# Side-chain changes in a minibinder against a DUF3305 protein

The starting design is an 84-residue minibinder, modelled with its third strand paired along a strand of its target, a DUF3305 domain-containing protein from Gammaproteobacteria. All structures and binding outcomes described here come from computation, and none has been measured.

Target sequence: MLVVGETLVHNLLFIVITQVDLKGEQVEPTALNDQAEKVVEHFPVAVILERREAKSQWVDYVWSAVGVTVGSQDHLPRREAQLVHEEEGVQHYLYGGLQVALYVDQCESYYHNMMTETPRCYIVAYDAEESGTGMPEPFLVTMSFDEAHCYLEAEGEVYSVDVPPELYRWTEDYVLAHYVAEKKKKRKLVDWKKQGRERAS

Starting binder sequence: GPPPMTIPELRDFAIARFDPFVRTADDAEAARAFAREFLAAARERGEPEGWDVGVTVDVEELTPEQRASGIRPRFTLVIRLRRR

Predicted structure:
């Protein structure tokens, strides 16, 4: 089965066509129990990053995110960055073998994101200095602002890009299926999070 | 001559050709051949007006165990359009 992702940035459009399982892991509870199941769902994605020659004498390159699109479905090892476009001083690299995972207890974050005028998809990467390859290494793609920003304290880089339509619809279906039931059960005291995260820096 | 494809038409053109390819292709050489042949076919049909088109087809490597179990390689087609 083929799924098509499209990403437009400035004067570049990428159309990415790949084999995927489109079930999206939207899970109805299969038990007769009326309790909403706690379900992790996965959606395969690929990330496109841009390397641009810097005009600064202190760094050679600046990295930015171009987009996220439908990626290869599976459990195969993440592929090395693939050069997919090059022009004077600019390269675009495709990173496959990534997934977006949805968690029931993050649905409030997904909901808030989708209610904005410009929903964002977040990419977390080890920066070029931390990687063994001299290039950023994306390791997480998420629809949750909160999840992505946990990594800023660990010296990760966080990018934000437009949400592909297929990913948006899949996330929306998940939130509609799980949000109300889990919101009532996931009420938490917030002082622990504030206290613990402030001291981790 | 005939009008160039629109971007949605190029997308559909690509899907129509890529679908049978992924069902039968075995390796990176086949992927490179598809990329060359697709680009040539798109140019003959008429690339979208005002855009430069590039094509890459990638294949995911399989482990020896995966190959022995009959798992087929997976392919990704990337079409790049640069506005002139």
């Amino acid at each position: 089965m083929l799924v098509v992702g499209e990403t437009l940035v400035h004067n570049l459009l990428f159309i990415v066509i790949t084999q995927v399982d489109l079930k999206g892991e939207q899970v109805e509870p299969t038990a007769l129990n009326d309790q909403a199941e706690k379900v992790v769902e996965h959606f395969p994605v690929a990330v496109i990053l841009e390397r641009r020659e810097a005009k600064s004498q202190w760094v050679d390159y600046v990295w930015s995110a171009v987009g996220v699109t439908v990626g290869s479905q599976d459990h195969l090892p993440r592929r090395e960055a693939q050069l997919v476009h090059e022009e004077e001083g600019v390269q675009h690299y495709l990173y496959g073998g990534l997934q977006v995972a949805l968690y029931v207890d993050q649905c409030e974050s997904y909901y808030h994101n989708m209610m904005t005028e410009t929903p964002r998809c977040y990419i977390v990467a080890y920066d070029a200095e931390e990687s063994g390859t001299g290039m950023p290494e994306p390791f997480l793609v998420t629809m949750s602002f909160d999840e992505a920003h946990c990594y800023l304290e660990a010296e990760g880089e966080v990018y934000s890009v437009d949400v592909p339509p297929e990913l948006y619809r899949w996330t929306e279906d998940y939130v509609l299926a799980h949000y109300v039931a889990e919101k009532k059960k996931k009420r938490k005291l917030v002082d622990w999070k504030k206290q613990g995260r402030e001291r981790a820096s | 001559g005939p009008p160039p494809m629109t971007i949605p038409e190029l997308r559909d053109f690509a899907i129509a050709r890529f679908d049978p390819f992924v069902r039968t292709a075995d390796d990176a050489e086949a992927a490179r051949a598809f990329a060359r042949e697709f680009l040539a076919a798109a140019r003959e049909r008429g690339e979208p007006e005002g855009w430069d088109v590039g094509v890459t087809v990638d294949v995911e490597e399989l482990t020896p165990e995966q190959r022995a179990s009959g798992i087929r390689p997976r392919f990704t087609l990337v079409i790049r359009l640069r506005r002139r």

Binder residues 75 to 83 run antiparallel to target residues N11 to Q19, joined by backbone hydrogen bonds. On one face of this shared sheet, the binder's first helix covers target L2, V4, L13, I15 and I17. On the other, binder side chains meet target L12, F14, V16 and T18. Every swap is made in the binder, and each variant is compared with the reference, the best design up to that point.

## The paired strand and its ends

The first variant is R74Q+F75H+R82Y. In the reference, R74 forms a salt bridge with target D74, F75 makes a backbone hydrogen bond to target Q19, and R82 lies against target L12 while pairing with E87. The predicted effect is negative, and no reliable pose emerges. Removing a salt bridge at each end of the strand may be responsible, though the swaps cannot be separated.

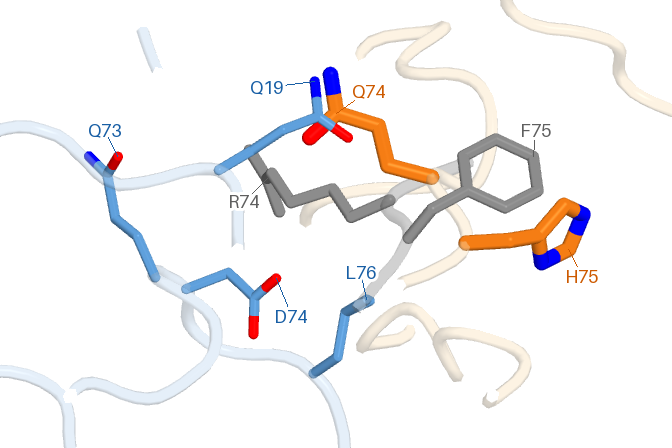
R74Q and F75H near target Q19, Q73, D74 and L76, with old side chains in gray, new ones in orange and target residues in blue. Dashes in these pictures mark polar contacts in a single prediction; the description keeps to bonds found in a majority of the models.

I7V+Q66N+L81Y changes I7, which rests on target L13, and Q66, which grazes target L76. It also replaces L81, which pairs with the backbone of target L13 and contacts L13 and I15. Here too the prediction is negative, with the binder's placement uncertain. Tyrosine may be too bulky for this aliphatic patch, and valine may cover it less well.

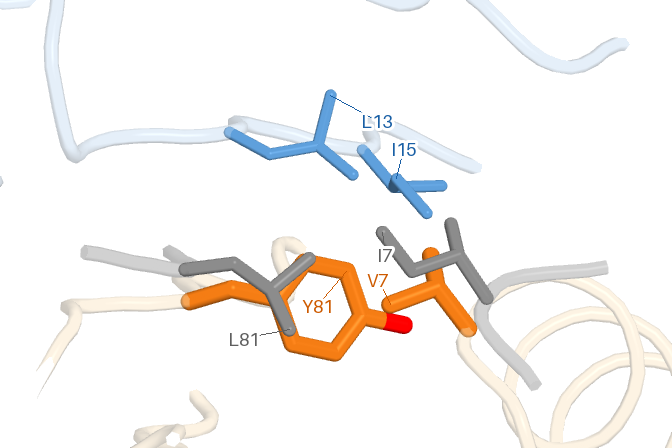
L81Y and I7V beside target L13 and I15.

R74E reverses the charge of the residue paired with target D74. On its own it has a negative predicted effect and leaves no dependable pose. Attraction has probably become repulsion, since glutamate would face an aspartate.

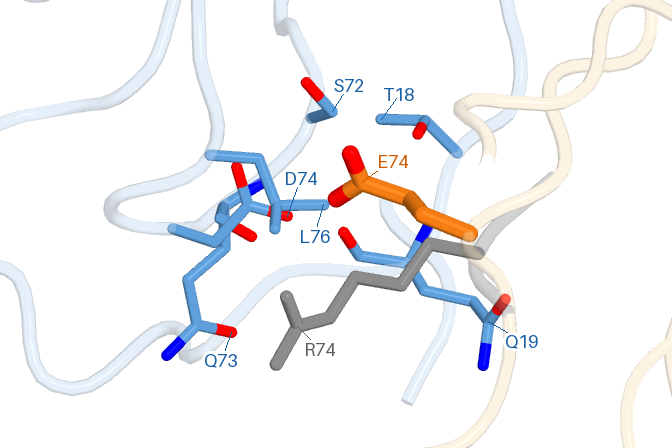
R74E among target T18, Q19, Q73, D74 and L76.

## The first helix and the flanks of the strand

D19Q+D58Q+R83Q removes three charges. D19 touches target L2, D58 contacts target Q82 and bridges to R79, and R83 pairs with the backbone of target N11. The predicted effect is neutral. Q19 and Q83 of the binder keep the old contacts, while Q58 gives up the salt bridge and reaches target V84 and L94. The pose shifts, and binder T76 loses its hydrogen bond to target T18. Gains and losses may cancel, but none of these charges looks indispensable.

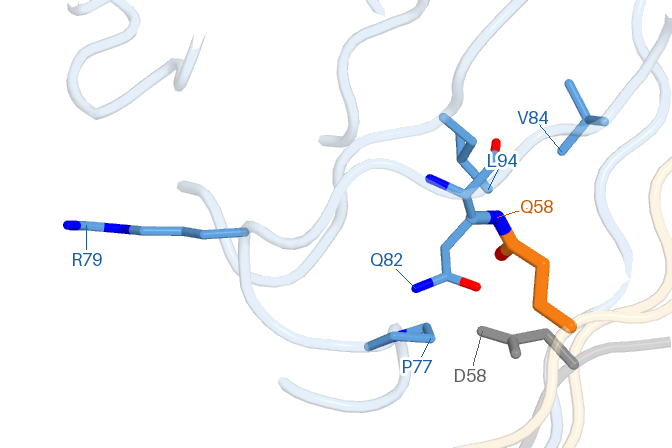
D58Q near target R79, Q82, V84 and L94.

A14F enlarges a helix residue that only brushes target I17. The effect is predicted to be negative, and the complex is no longer modelled with confidence. There is probably too little room for a ring between helix and sheet.

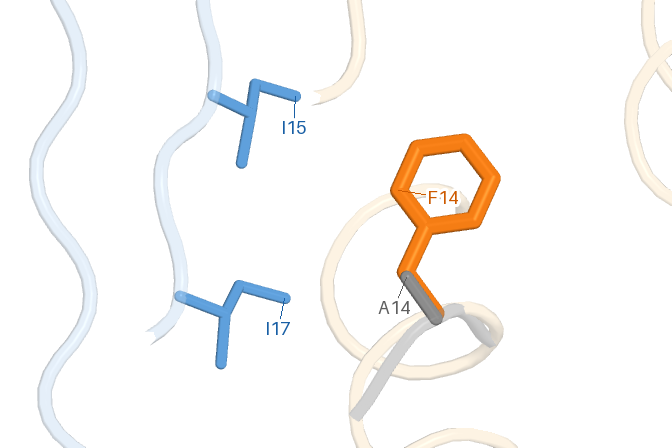
A14F beside target I15 and I17.

In R11L+V78W+R82Y, the outgoing R11 lies across target V4 and I15 and forms a salt bridge with E6. V78 sits on target V16, and R82 meets target L12 and E87. The predicted effect is negative, without a trustworthy pose. Either the lost charge pairs or crowding by tryptophan could account for it.

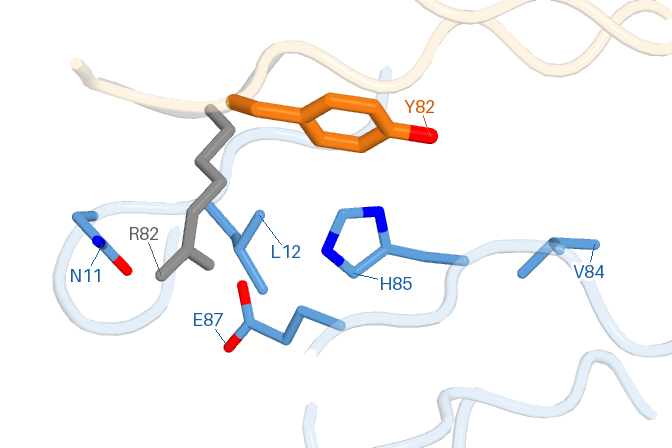
R82Y near target N11, L12, H85 and E87.

I15A+V22T+E60P alters I15, which contacts target V4, and V22, which contacts target Q19. E60 touches target R79 but also lies near the like charge of target D74. The prediction is essentially unchanged. A15 only skims target L2 and I17, T22 keeps its contact, and P60 has no lasting partner. Relief of repulsion might offset the reduced packing.

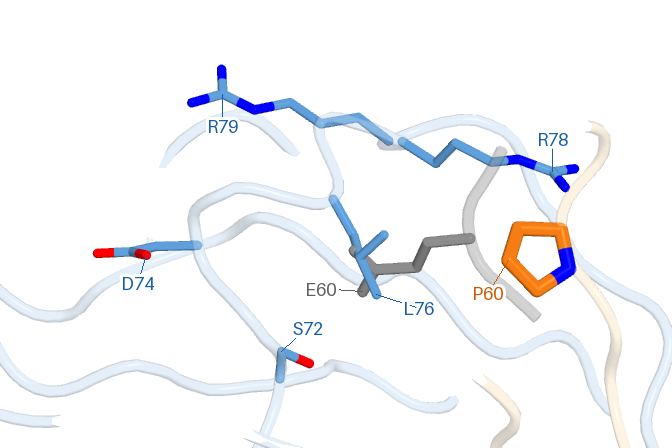
E60P near target D74, L76, R78 and R79.

R80K exchanges one basic residue for another where the binder rests on target F14 and H85. It makes no appreciable predicted difference. Lysine keeps both contacts, presumably because its long aliphatic stem serves as arginine's does.

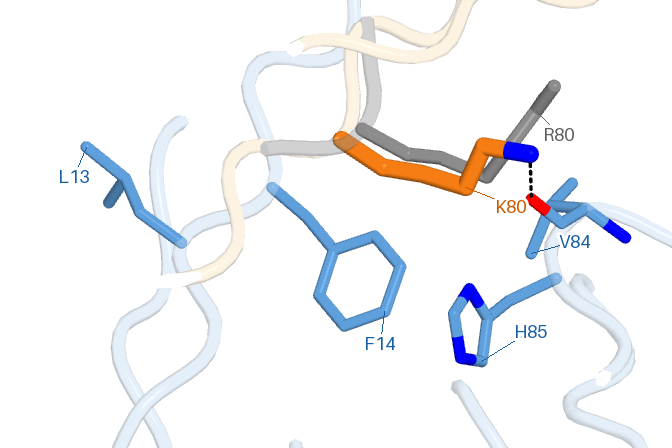
R80K beside target F14, V84 and H85.

## Binder loops and the shared sheet

E47L replaces a loop residue that has no consistent contact with the target. The predicted effect is positive, and this variant becomes the reference. L47 makes no steady contact either, but binder L39 now meets target Y151, and binder R43 forms a salt bridge with target E153. The benefit appears indirect, and the contacts do not reveal how the swap produces it.

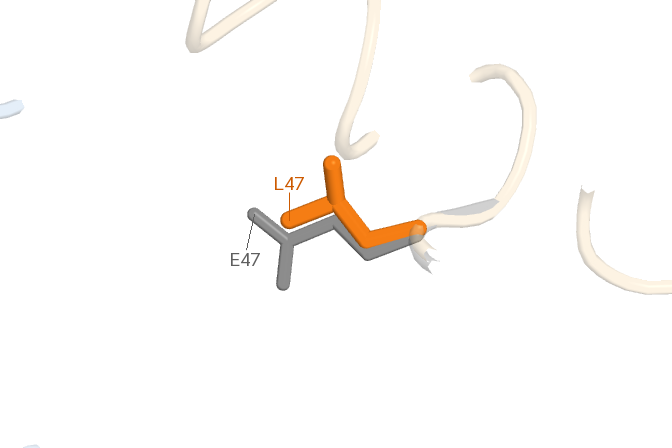
E47L, with no target residue close enough to be drawn.

G54E+F75L+V78I changes a loop glycine that lightly touches target C150 and Y151, together with F75, bonded to target Q19, and V78, over target V16. The predicted effect is negative, and no convincing pose is found. Glutamate may fit poorly where glycine allowed a close approach, although either strand swap could contribute.

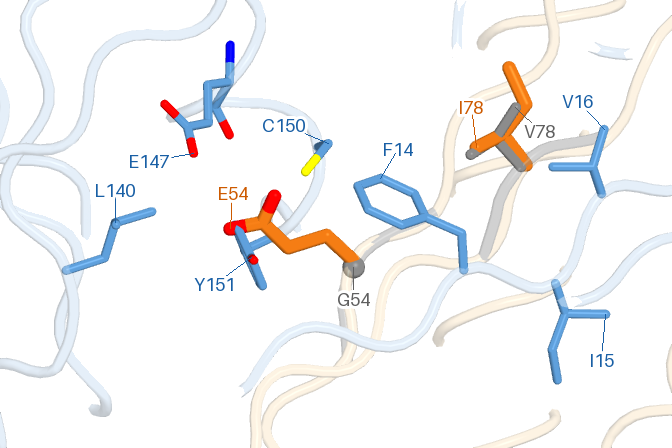
V78I and G54E with target F14, V16, C150 and Y151.

D58L+F75Y+I79L starts from a reference in which D58 no longer has a steady partner. F75 and I79 make backbone hydrogen bonds to target Q19 and I15, respectively. The predicted effect is strongly positive, and all three swaps are carried forward.

In a shifted pose, L58 nestles against target L76, Q82 and V84. Y75 pairs backbone to backbone with target Q19, and L79 adds side-chain contact with target I15. Binder T56 hydrogen-bonds to the backbone of target V84 and binder E60 meets target H75, while the contacts with target Y151 and E153 disappear. Better hydrophobic coverage and fuller strand pairing plausibly explain the gain, but no single swap can be credited.

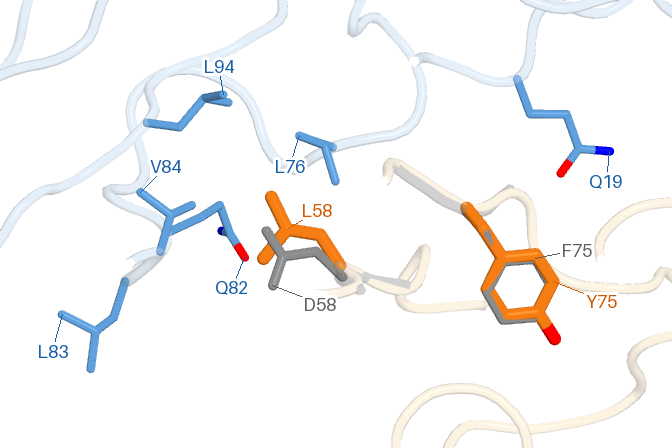
F75Y and D58L with target Q19, L76, Q82 and V84.

A14H+I15L+L58F changes the helix residues next to target I17 and V4, along with the leucine on target L76, Q82 and V84. A strongly negative effect is predicted, and the pose becomes unreliable. Histidine may crowd position 14, as phenylalanine seemed to, and a ring may also be too large at 58.

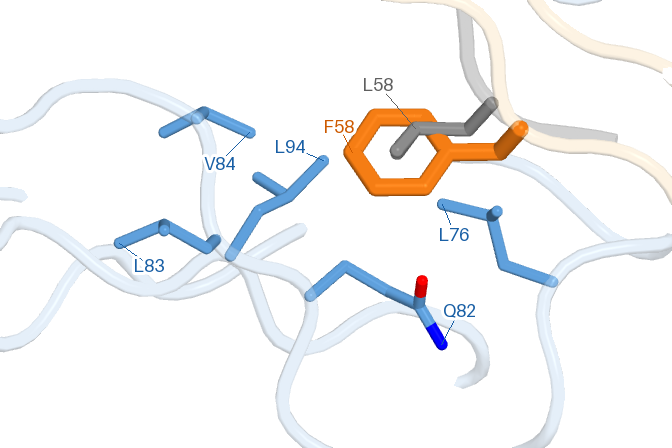
L58F near target L76, Q82, V84 and L94.

## The sheet around target F14, V16 and Q19

D19V+P73T+R80L replaces D19, on target L2, and P73, at the fringe of target Q19. R80, in the current reference, touches target L12 and F14, hydrogen-bonds to H85 and forms a salt bridge with E87. The predicted effect is negative. V19 and T73 preserve the old contacts, but L80 retains only packing on target F14 and H85. Binder T56, L58 and V78 also lose contact with target V84, L76 and F14, respectively, so the cost may lie in a general loosening of this face.

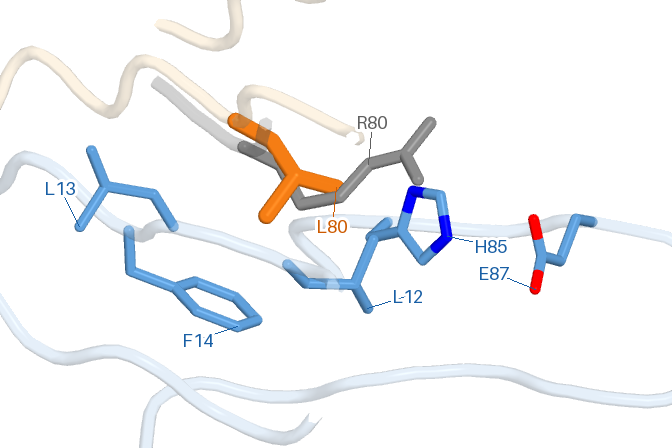
R80L among target L12, F14, H85 and E87.

R80P alone removes the same arginine, with its hydrogen bond and salt bridge. This time the predicted effect is positive, and the variant becomes the reference. Like leucine, proline touches only target F14 and H85, and binder V78 again loses target F14. The contacts therefore do not explain the gain, though proline may stiffen the backbone in a suitable shape. The result also argues against blaming the previous outcome simply on the lost salt bridge.

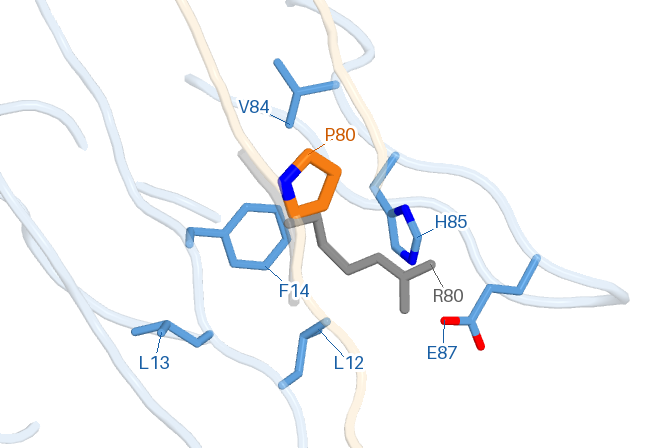
R80P among target L12, F14, H85 and E87.

V78M lengthens a side chain that now sits on target V16 and V84. Its predicted effect is large and negative. Methionine keeps those partners and adds target F14 and L94, so wider contact need not mean better fit. Valine's compact, strand-favoring shape probably suits the site, in keeping with the earlier tryptophan and isoleucine variants.

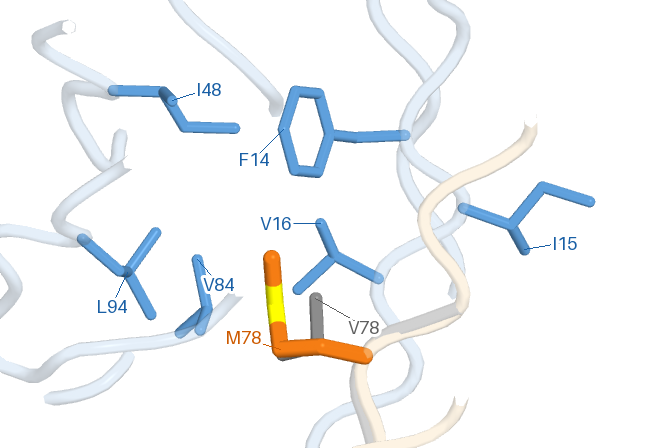
V78M among target F14, V16, V84 and L94.

Y75M removes the ring from the residue paired with target Q19. The predicted effect is negligible, and the reference stands. Methionine preserves the backbone hydrogen bonds, suggesting that these matter more here than an aromatic side chain.

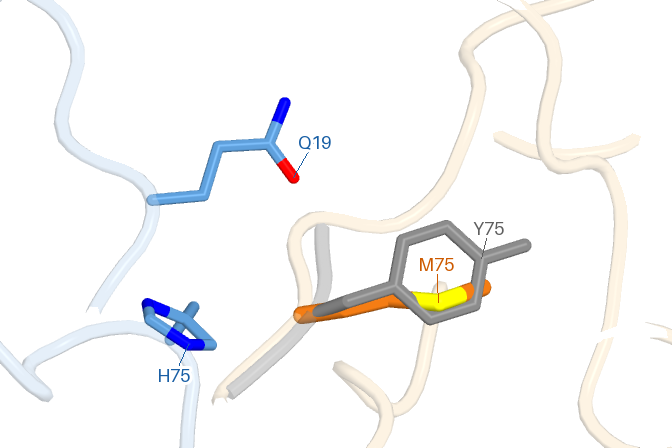
Y75M beside target Q19 and H75.

Y75L+V78H+L81I changes the strand where it meets target Q19, where it covers V16 and V84, and where it lies on L13 and I15. The outcome is strongly negative in prediction, with no credible pose. A bulky, polar histidine at 78 is a likely contributor, given that position's sensitivity, but the other swaps may share the cost.

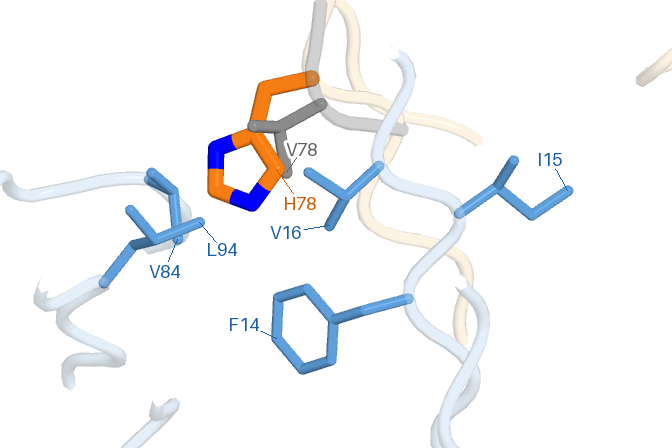
V78H among target F14, V16, V84 and L94.

## What the target asks of a binder

The best design overall carries E47L+D58L+F75Y+I79L+R80P. Its interface is modelled with confidence, and its predicted binding is far better than that of the starting design.

Final binder sequence: GPPPMTIPELRDFAIARFDPFVRTADDAEAARAFAREFLAAARERGLPEGWDVGVTVLVEELTPEQRASGIRPRYTLVLPLRRR

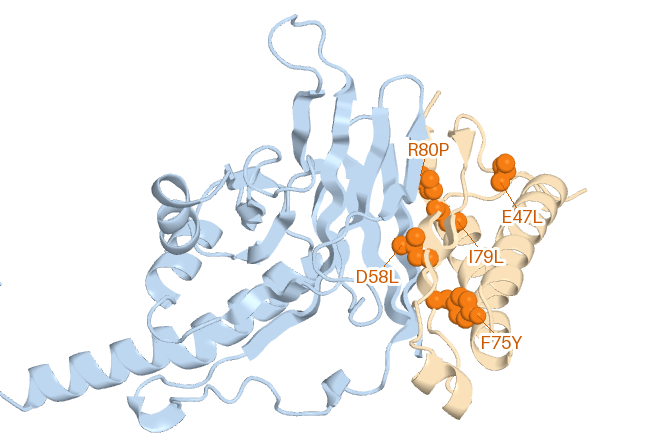
The final complex, with the target in pale blue, the binder in pale orange and side chains that differ from the start as orange spheres.

The predictions favor a strand paired through binder positions 75, 77, 79, 81 and 83 with target Q19, I17, I15, L13 and N11. Leucines at 77, 79 and 81 and the helix residues I15 and F18 cover one hydrophobic face. The other is best served by compact side chains: valine at 78 over target V16 and V84, proline at 80 against F14 and H85, and leucine at 58 against L76, Q82 and V84, the last supported only in combination. Position 75 accepts tyrosine or methionine, and leucine at 47 seems to help indirectly.

At the margins, the favored design keeps arginines at 11, 74 and 82, opposite target E6, D21 and E87 in the final pose, although only position 74 was changed alone. The predictions advise against an acidic residue at 74, a ring at 14 and anything larger than valine at 78.